Interviewer: How does a nanobody grip a surface where exposed hydrophobic side chains sit right beside charged ones? That is the problem on this putative pterin-4-alpha-carbinolamine dehydratase.

The target is: MKMERLERTAVEAQLTELSGWALNDAGSSISKTFKFANFVEAFGFMTQAALAAEKLNHHPEWFNVYSRVDVTLNTHDAGGLTELDFKLAKAMEKAAARGVV

The starting nanobody is: QVQLVESGGGLVQAGGSLRLSCAASGSVFIIVDMGWYRQAPGKQRELVAAIIGRPRIQYGDFVKGRFTISRGNAKNTVYLQMNSLSVEDTAVYYCAAEAFGEGGEEYEYWGQGTQVTVSS

In silico complex, binder last:
Amino acid sequence: MKMERLERTAVEAQLTELSGWALNDAGSSISKTFKFANFVEAFGFMTQAALAAEKLNHHPEWFNVYSRVDVTLNTHDAGGLTELDFKLAKAMEKAAARGVV
Amino acid sequence: QVQLVESGGGLVQAGGSLRLSCAASGSVFIIVDMGWYRQAPGKQRELVAAIIGRPRIQYGDFVKGRFTISRGNAKNTVYLQMNSLSVEDTAVYYCAAEAFGEGGEEYEYWGQGTQVTVSS
């Protein structure tokens, strides 16, 4: 079952509920750089985010170096952004908040 | 440890084009962001264009599609193609990078700058 690609205006509305996520020029992906105190905190975030991604069956493109995690979300099968991208973004924000513990 | 070397600046007529280059060299490092800032006399330094992480490209509002940033094959080089230049683009253009060193510390590096002068 495929999620439908969101229209640009719906994407922009969803982005108003998020902080620090940037839409690419094509409107097909959103990205955020997460920064942590150290590698352990960054890896903890990635571990929690990975569990959320697996539960959603929707996975990020991401890159980690030391305390930094760069995340890009899109829905390849839809050729753009879907509700799943925003569900995962919100789960990642929640994971980043808990990583402070 | 890292040195950034700019080239390609100079004098150009309004409406013309220039291509700036910046190469990073030095110690072992992992560059995560690289881009261009400019500063005109009496003004604050402002973002022109940057390649951020897995590449997300960001432009300053004044660019309005006139400039294009790109990365070279070696990945430690960035270019700025500047088209439709106007007198307001006259400034010193600085290459900048964020990188991680061998100990995992994050550093910010700046080049010495290259002058771009646009004559009317």

Designer: All structures and binding effects here are computed predictions, with no measurements behind them. Numbering is sequential along each chain, not an antibody scheme, and residues are the binder's unless assigned to the target.

Initially, I30 and V32 in CDR1 and F100 in CDR3 cover a patch formed by target V65, Y66 and R68. D33, E98 and E106 supply salt bridges to target K35 or R68, while in CDR2, R54 meets target F63 and R56 meets target A22.

Interviewer: How would you categorise the first trial, D33L+R56K?

Designer: Affinity-reducing, by prediction, so the starting design stays. No reliable pose emerges. Leucine cannot replace D33's salt bridge to target R68, which is a plausible cause, but the mutation beside target A22 may also matter.

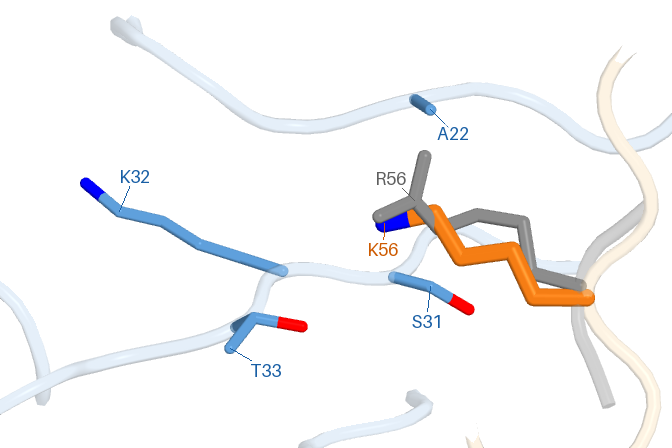
R56K is overlaid on the earlier pose near target A22, S31 and T33, with the old side chain gray, the new orange and target residues blue. Each close-up shows one of several predicted models, with close polar atoms joined by dashes; only those that persist from model to model count as bonds in the text.

Interviewer: Is R54P+P55S+Y107S harmful or helpful?

Designer: Helpful, the predictions suggest, and all three carry forward. P54 keeps the contact with target F63 and adds target D70, while R56 loosens from target A22. Positions 55 and 107 make no lasting contact before or after. A compact, rigid proline may suit these strands, though its effect isn't isolated.

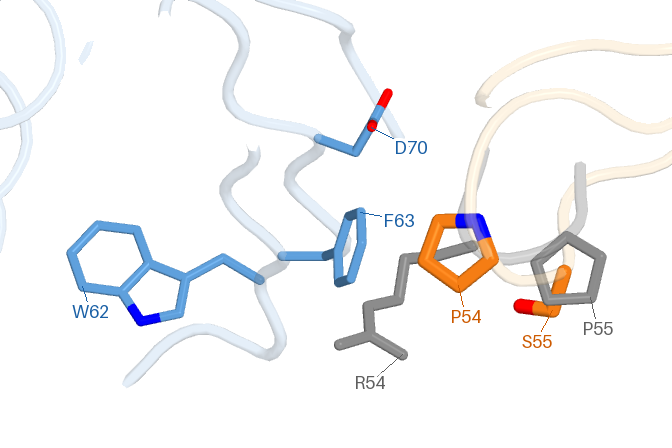
R54P+P55S is shown with target W62, F63 and D70.

Interviewer: Suppose R56Y+E98T is added. What happens to binding?

Designer: Predicted binding increases, making this the best design so far. Y56 rests against target A22 and S31, which arginine only grazed. In CDR3, T98 gives up a salt bridge to target K35 and just brushes target R68. Perhaps a flat ring covering small side chains outweighs that loss, but either mutation could contribute.

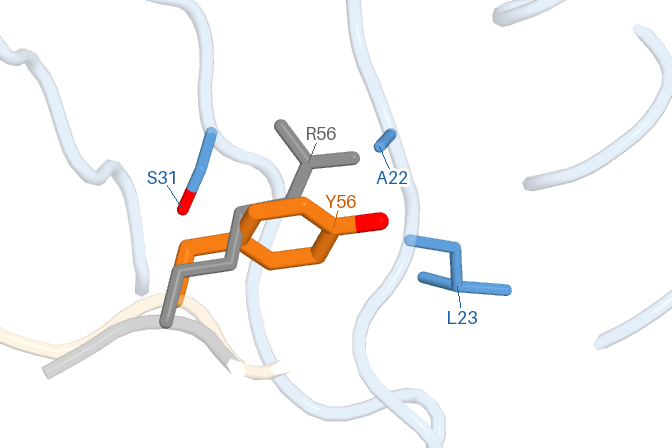
R56Y is shown with target A22, L23 and S31.

Interviewer: Which category fits F29T+G101D+E105K?

Designer: Affinity-neutral, as computed, and it isn't kept. In CDR1, threonine loses F29's packing against target V65 and Y66, so that contact seems dispensable. In CDR3, position 101 still skims target Y66, and 105 has no stable partner with either charge.

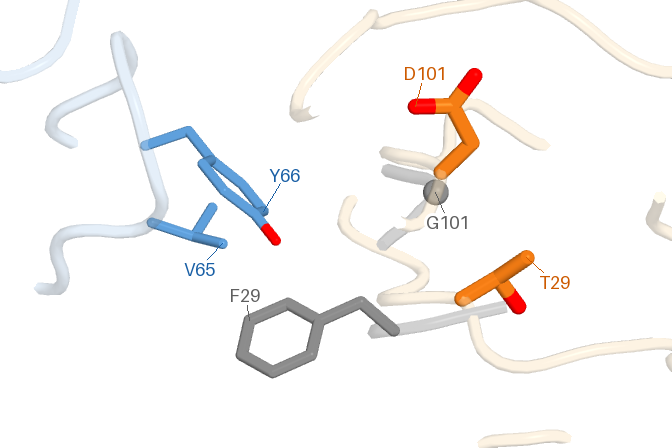
F29T+G101D appears beside target V65 and Y66.

Interviewer: Does S55N+Y56R+T98I+G101D help or harm?

Designer: It harms predicted binding and is set aside. Returning to arginine at 56 loosens the fit on target A22 and S31, consistent with the ring being useful. N55 also loses a faint contact with target T72, while 98 and 101 remain marginal.

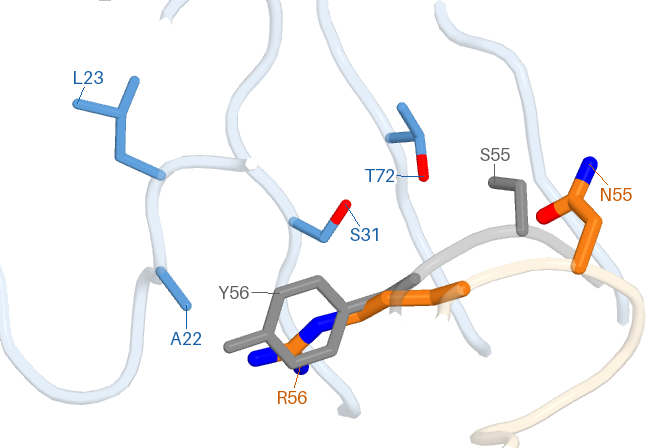
Y56R+S55N is drawn with target A22, L23, S31 and T72.

Interviewer: What happens to binding with V32Y+F100Q+G104D?

Designer: It is predicted to fall sharply, so none is kept. In the best design so far, V32 leans on target R68, F100 spans target V65, Y66 and R68, and G104 in CDR3 grazes target Y66. The variant has no dependable pose, so lost aromatic packing and crowding are only possible explanations.

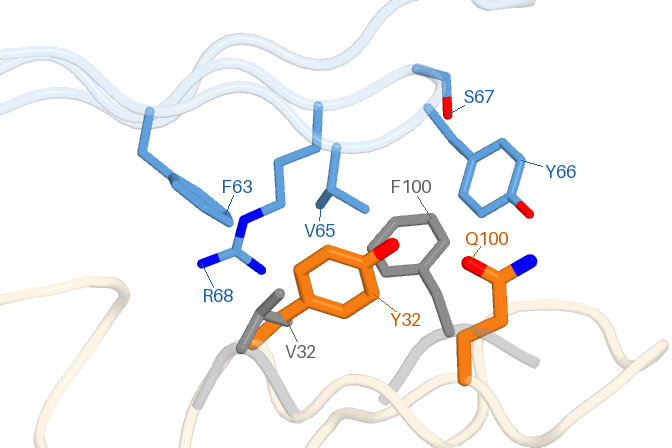
F100Q+V32Y is overlaid on the earlier pose near target F63, V65, Y66 and R68.

Interviewer: Categorise I52D+F100N+G104W.

Designer: Strongly affinity-reducing in the prediction, and discarded. The binder cannot be placed with confidence. Small, polar asparagine probably cannot cover F100's patch. However, D52 also puts a charge where CDR2 lightly met target T33 and R68, and W104 adds bulk near target Y66.

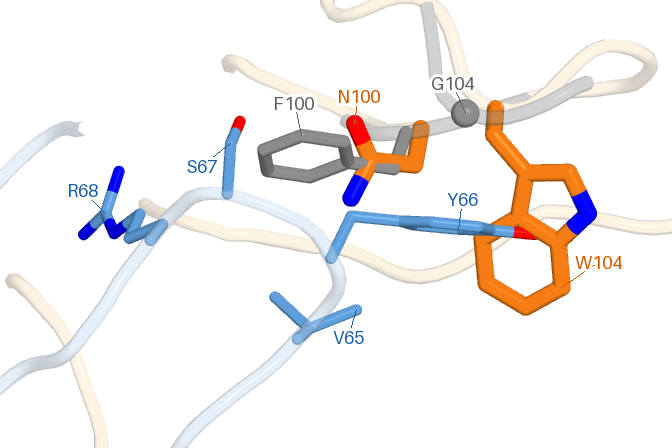
F100N+G104W is overlaid on the earlier pose near target V65, Y66, S67 and R68.

Interviewer: Is F29T+E105K by itself harmful or helpful?

Designer: Neither, according to the prediction, so the best design so far stands. Again F29's contacts with target V65 and Y66 vanish without evident cost, and 105 stays unengaged. The result is similar with or without G101D, suggesting that mutation does little here.

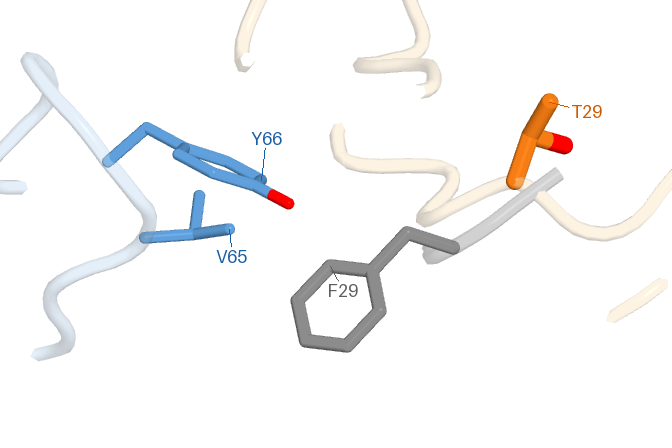
F29T appears beside target V65 and Y66.

Interviewer: If S55R+T98S+G103D goes in, what does binding do?

Designer: Modelled binding stays put, and the mutations are dropped. R55 trades a light touch on target T72 for a salt bridge to target E61, and V32 gains target V65. Meanwhile, 98 and 103 lose faint contacts with target R68 and Y66, respectively. An exposed salt bridge may yield little because both charges already interact well with water.

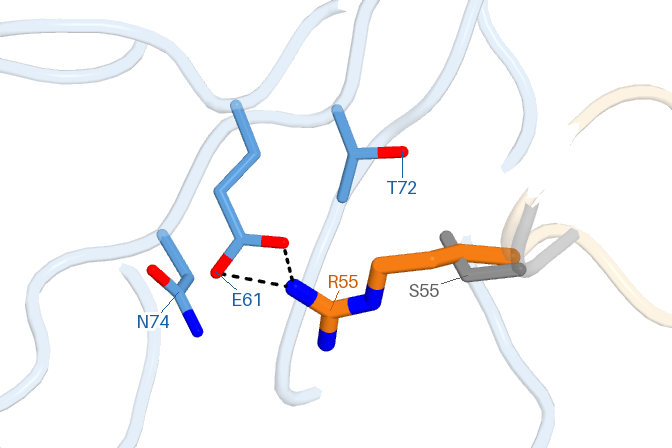
S55R is shown with target E61, T72 and N74.

Interviewer: How would you classify F29L+T98Y+G104I?

Designer: As greatly reducing predicted affinity, so it isn't adopted. L29 loses target V65 and Y66, Y98 only brushes target K35 and R68, and I104 presses against target Y66. The contacts don't explain so large a fall, since losing F29 was tolerated earlier. CDR3 may need glycine's backbone freedom at 104, or less bulk at 98.

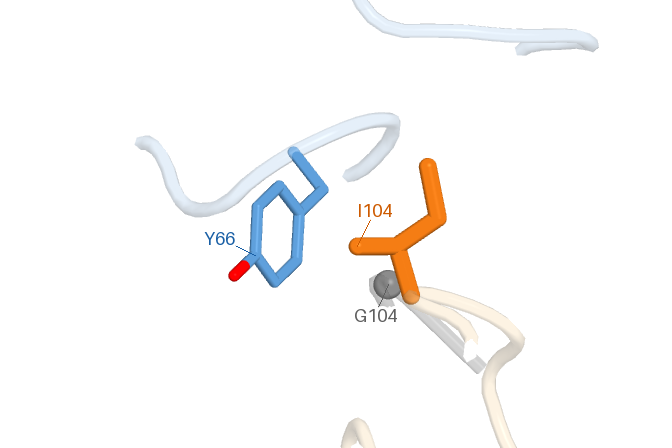
G104I is drawn with target Y66.

Interviewer: Is S55L+Y56W+G101Y helpful or harmful?

Designer: Harmful, as modelled, and left behind. L55 reaches target W62, D70 and V71, W56 still covers target A22 and S31, and Y101 merely skims target Y66. But I30 loses target V65 and P54 loses target D70. The added bulk may make local contacts while unseating others.

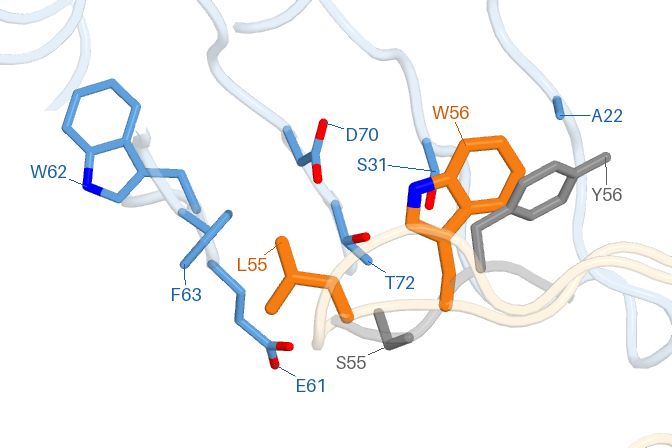
Y56W+S55L is shown with target residues including A22, S31, W62 and D70.

Interviewer: What does V28G+I31V+Q58K+G101D do to binding?

Designer: Computed binding increases, and this becomes the best design so far. Positions 28 and 31 in CDR1 and 58 in CDR2 have no persistent target contact before or after, and 101 still only grazes target Y66. V32 gains packing against target V65. The loops may settle differently, but the contacts single out no mutation.

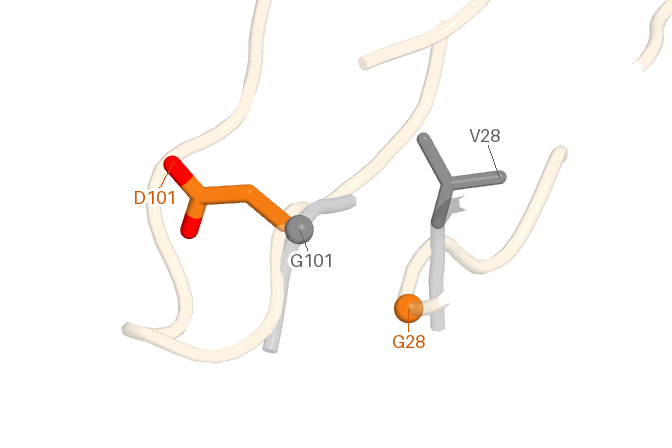
G101D+V28G is shown with no target residue close enough to draw.

Interviewer: Where does I30G+Y56N fall on affinity?

Designer: It is predicted to be strongly affinity-reducing, and isn't retained. G30 loses target V65, while N56 loses target A22 and hardly reaches target S31. V32 also leaves target R68 and picks up target F63, and P54 loses target D70. Shrinking contacts in two loops at once probably lets the binder slip.

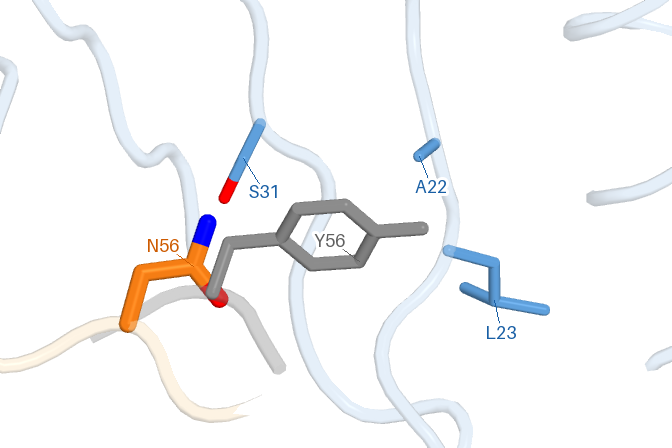
Y56N appears with target A22, L23 and S31.

Interviewer: Would G53R+Y59K+F100W harm or help?

Designer: The prediction is severe harm, so it is rejected. No convincing pose remains. Beforehand, CDR2's G53 lies lightly against target R68 and D70, and Y59 against target D25. Arginine might crowd and repel target R68, and tryptophan might overfill F100's place, but these effects can't be separated.

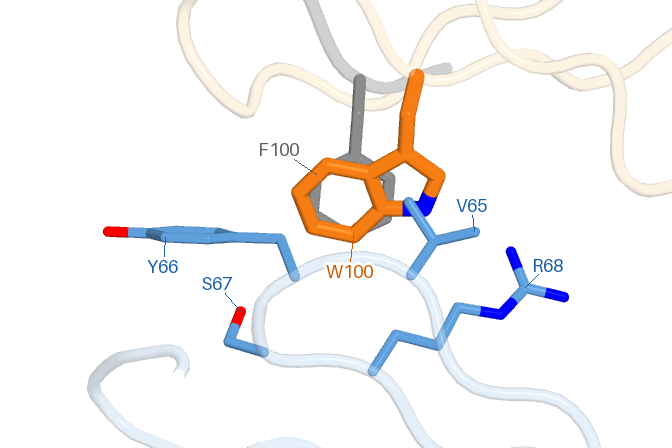
F100W is shown with target V65, Y66, S67 and R68.

Interviewer: Suppose D33G+E102K is introduced. How does binding respond?

Designer: Expected binding drops steeply, and neither is kept. Glycine removes the carboxylate that pairs with target R68. E102's hydrogen bond to target Y66 is a backbone one, so lysine need not break it, but without a trustworthy pose its fate is unknown. Both mutations remove negative charge, which plausibly suits this basic patch poorly.

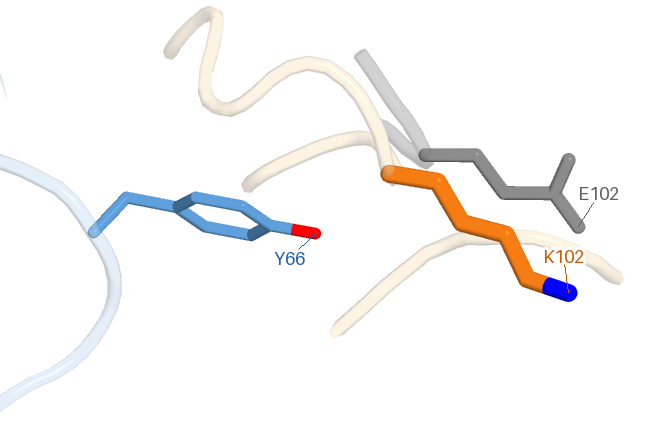
E102K is overlaid on the earlier pose beside target Y66.

Interviewer: How would you categorise F100L+G104V?

Designer: Markedly affinity-reducing, by prediction, so it doesn't carry forward. L100 still meets target V65, Y66 and R68, and V104 now lies against target Y66 and S67. I30 gains target Y66 while V32 loses target V65. Those contacts hardly explain the drop. Leucine may fit less well than a ring, or valine may strain a turn that needs glycine.

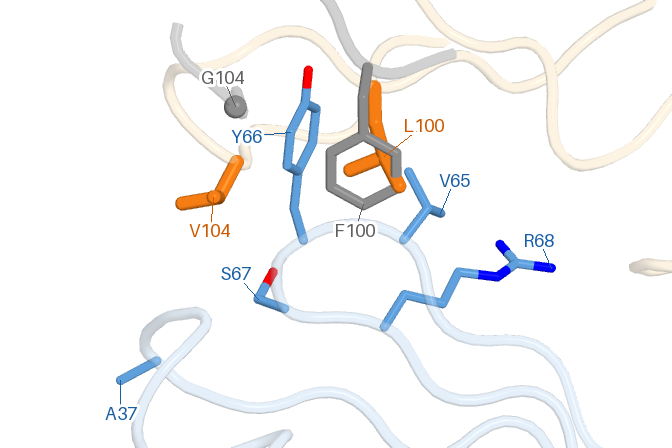
F100L+G104V is drawn with target residues including V65, Y66, S67 and R68.

Interviewer: Which design is best overall?

Designer: The one combining R54P+P55S+Y107S, R56Y+E98T and V28G+I31V+Q58K+G101D. It is predicted to bind far better than the start, with moderate confidence in its interface.

Its sequence is: QVQLVESGGGLVQAGGSLRLSCAASGSGFIVVDMGWYRQAPGKQRELVAAIIGPSYIKYGDFVKGRFTISRGNAKNTVYLQMNSLSVEDTAVYYCAATAFDEGGEESEYWGQGTQVTVSS

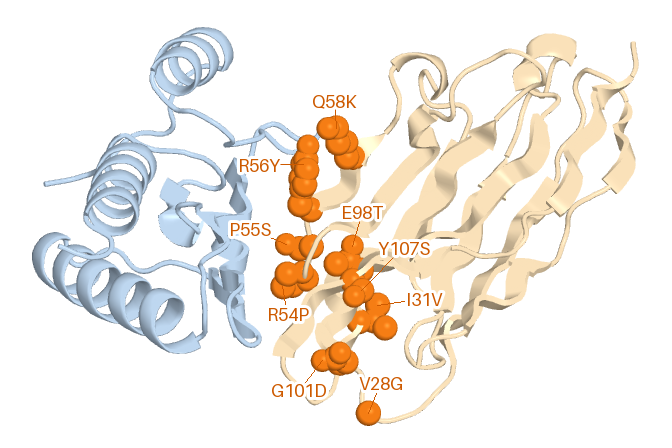
The whole final complex shows the target in pale blue and the binder in pale orange, with side chains that differ from the start as orange spheres.

Interviewer: So what does this target want from a binder?

Designer: The predictions favor a hydrophobic centre flanked by acids. I30, V32 and F100 together cover target V65, Y66 and R68. D33 pairs with target R68, E106 pairs with target K35 and R68, and E102 makes a backbone hydrogen bond to target Y66. In CDR2, they favor a compact proline at 54 against target F63 and D70, and tyrosine at 56 over target A22 and S31.

Positions 29 and 105 look tolerant. The predictions argue against removing the acid at 33 or replacing Y56, F100 or G104, though each such change came with other mutations. They also discourage extra bulk that gains new contacts at the expense of those made by I30 and P54.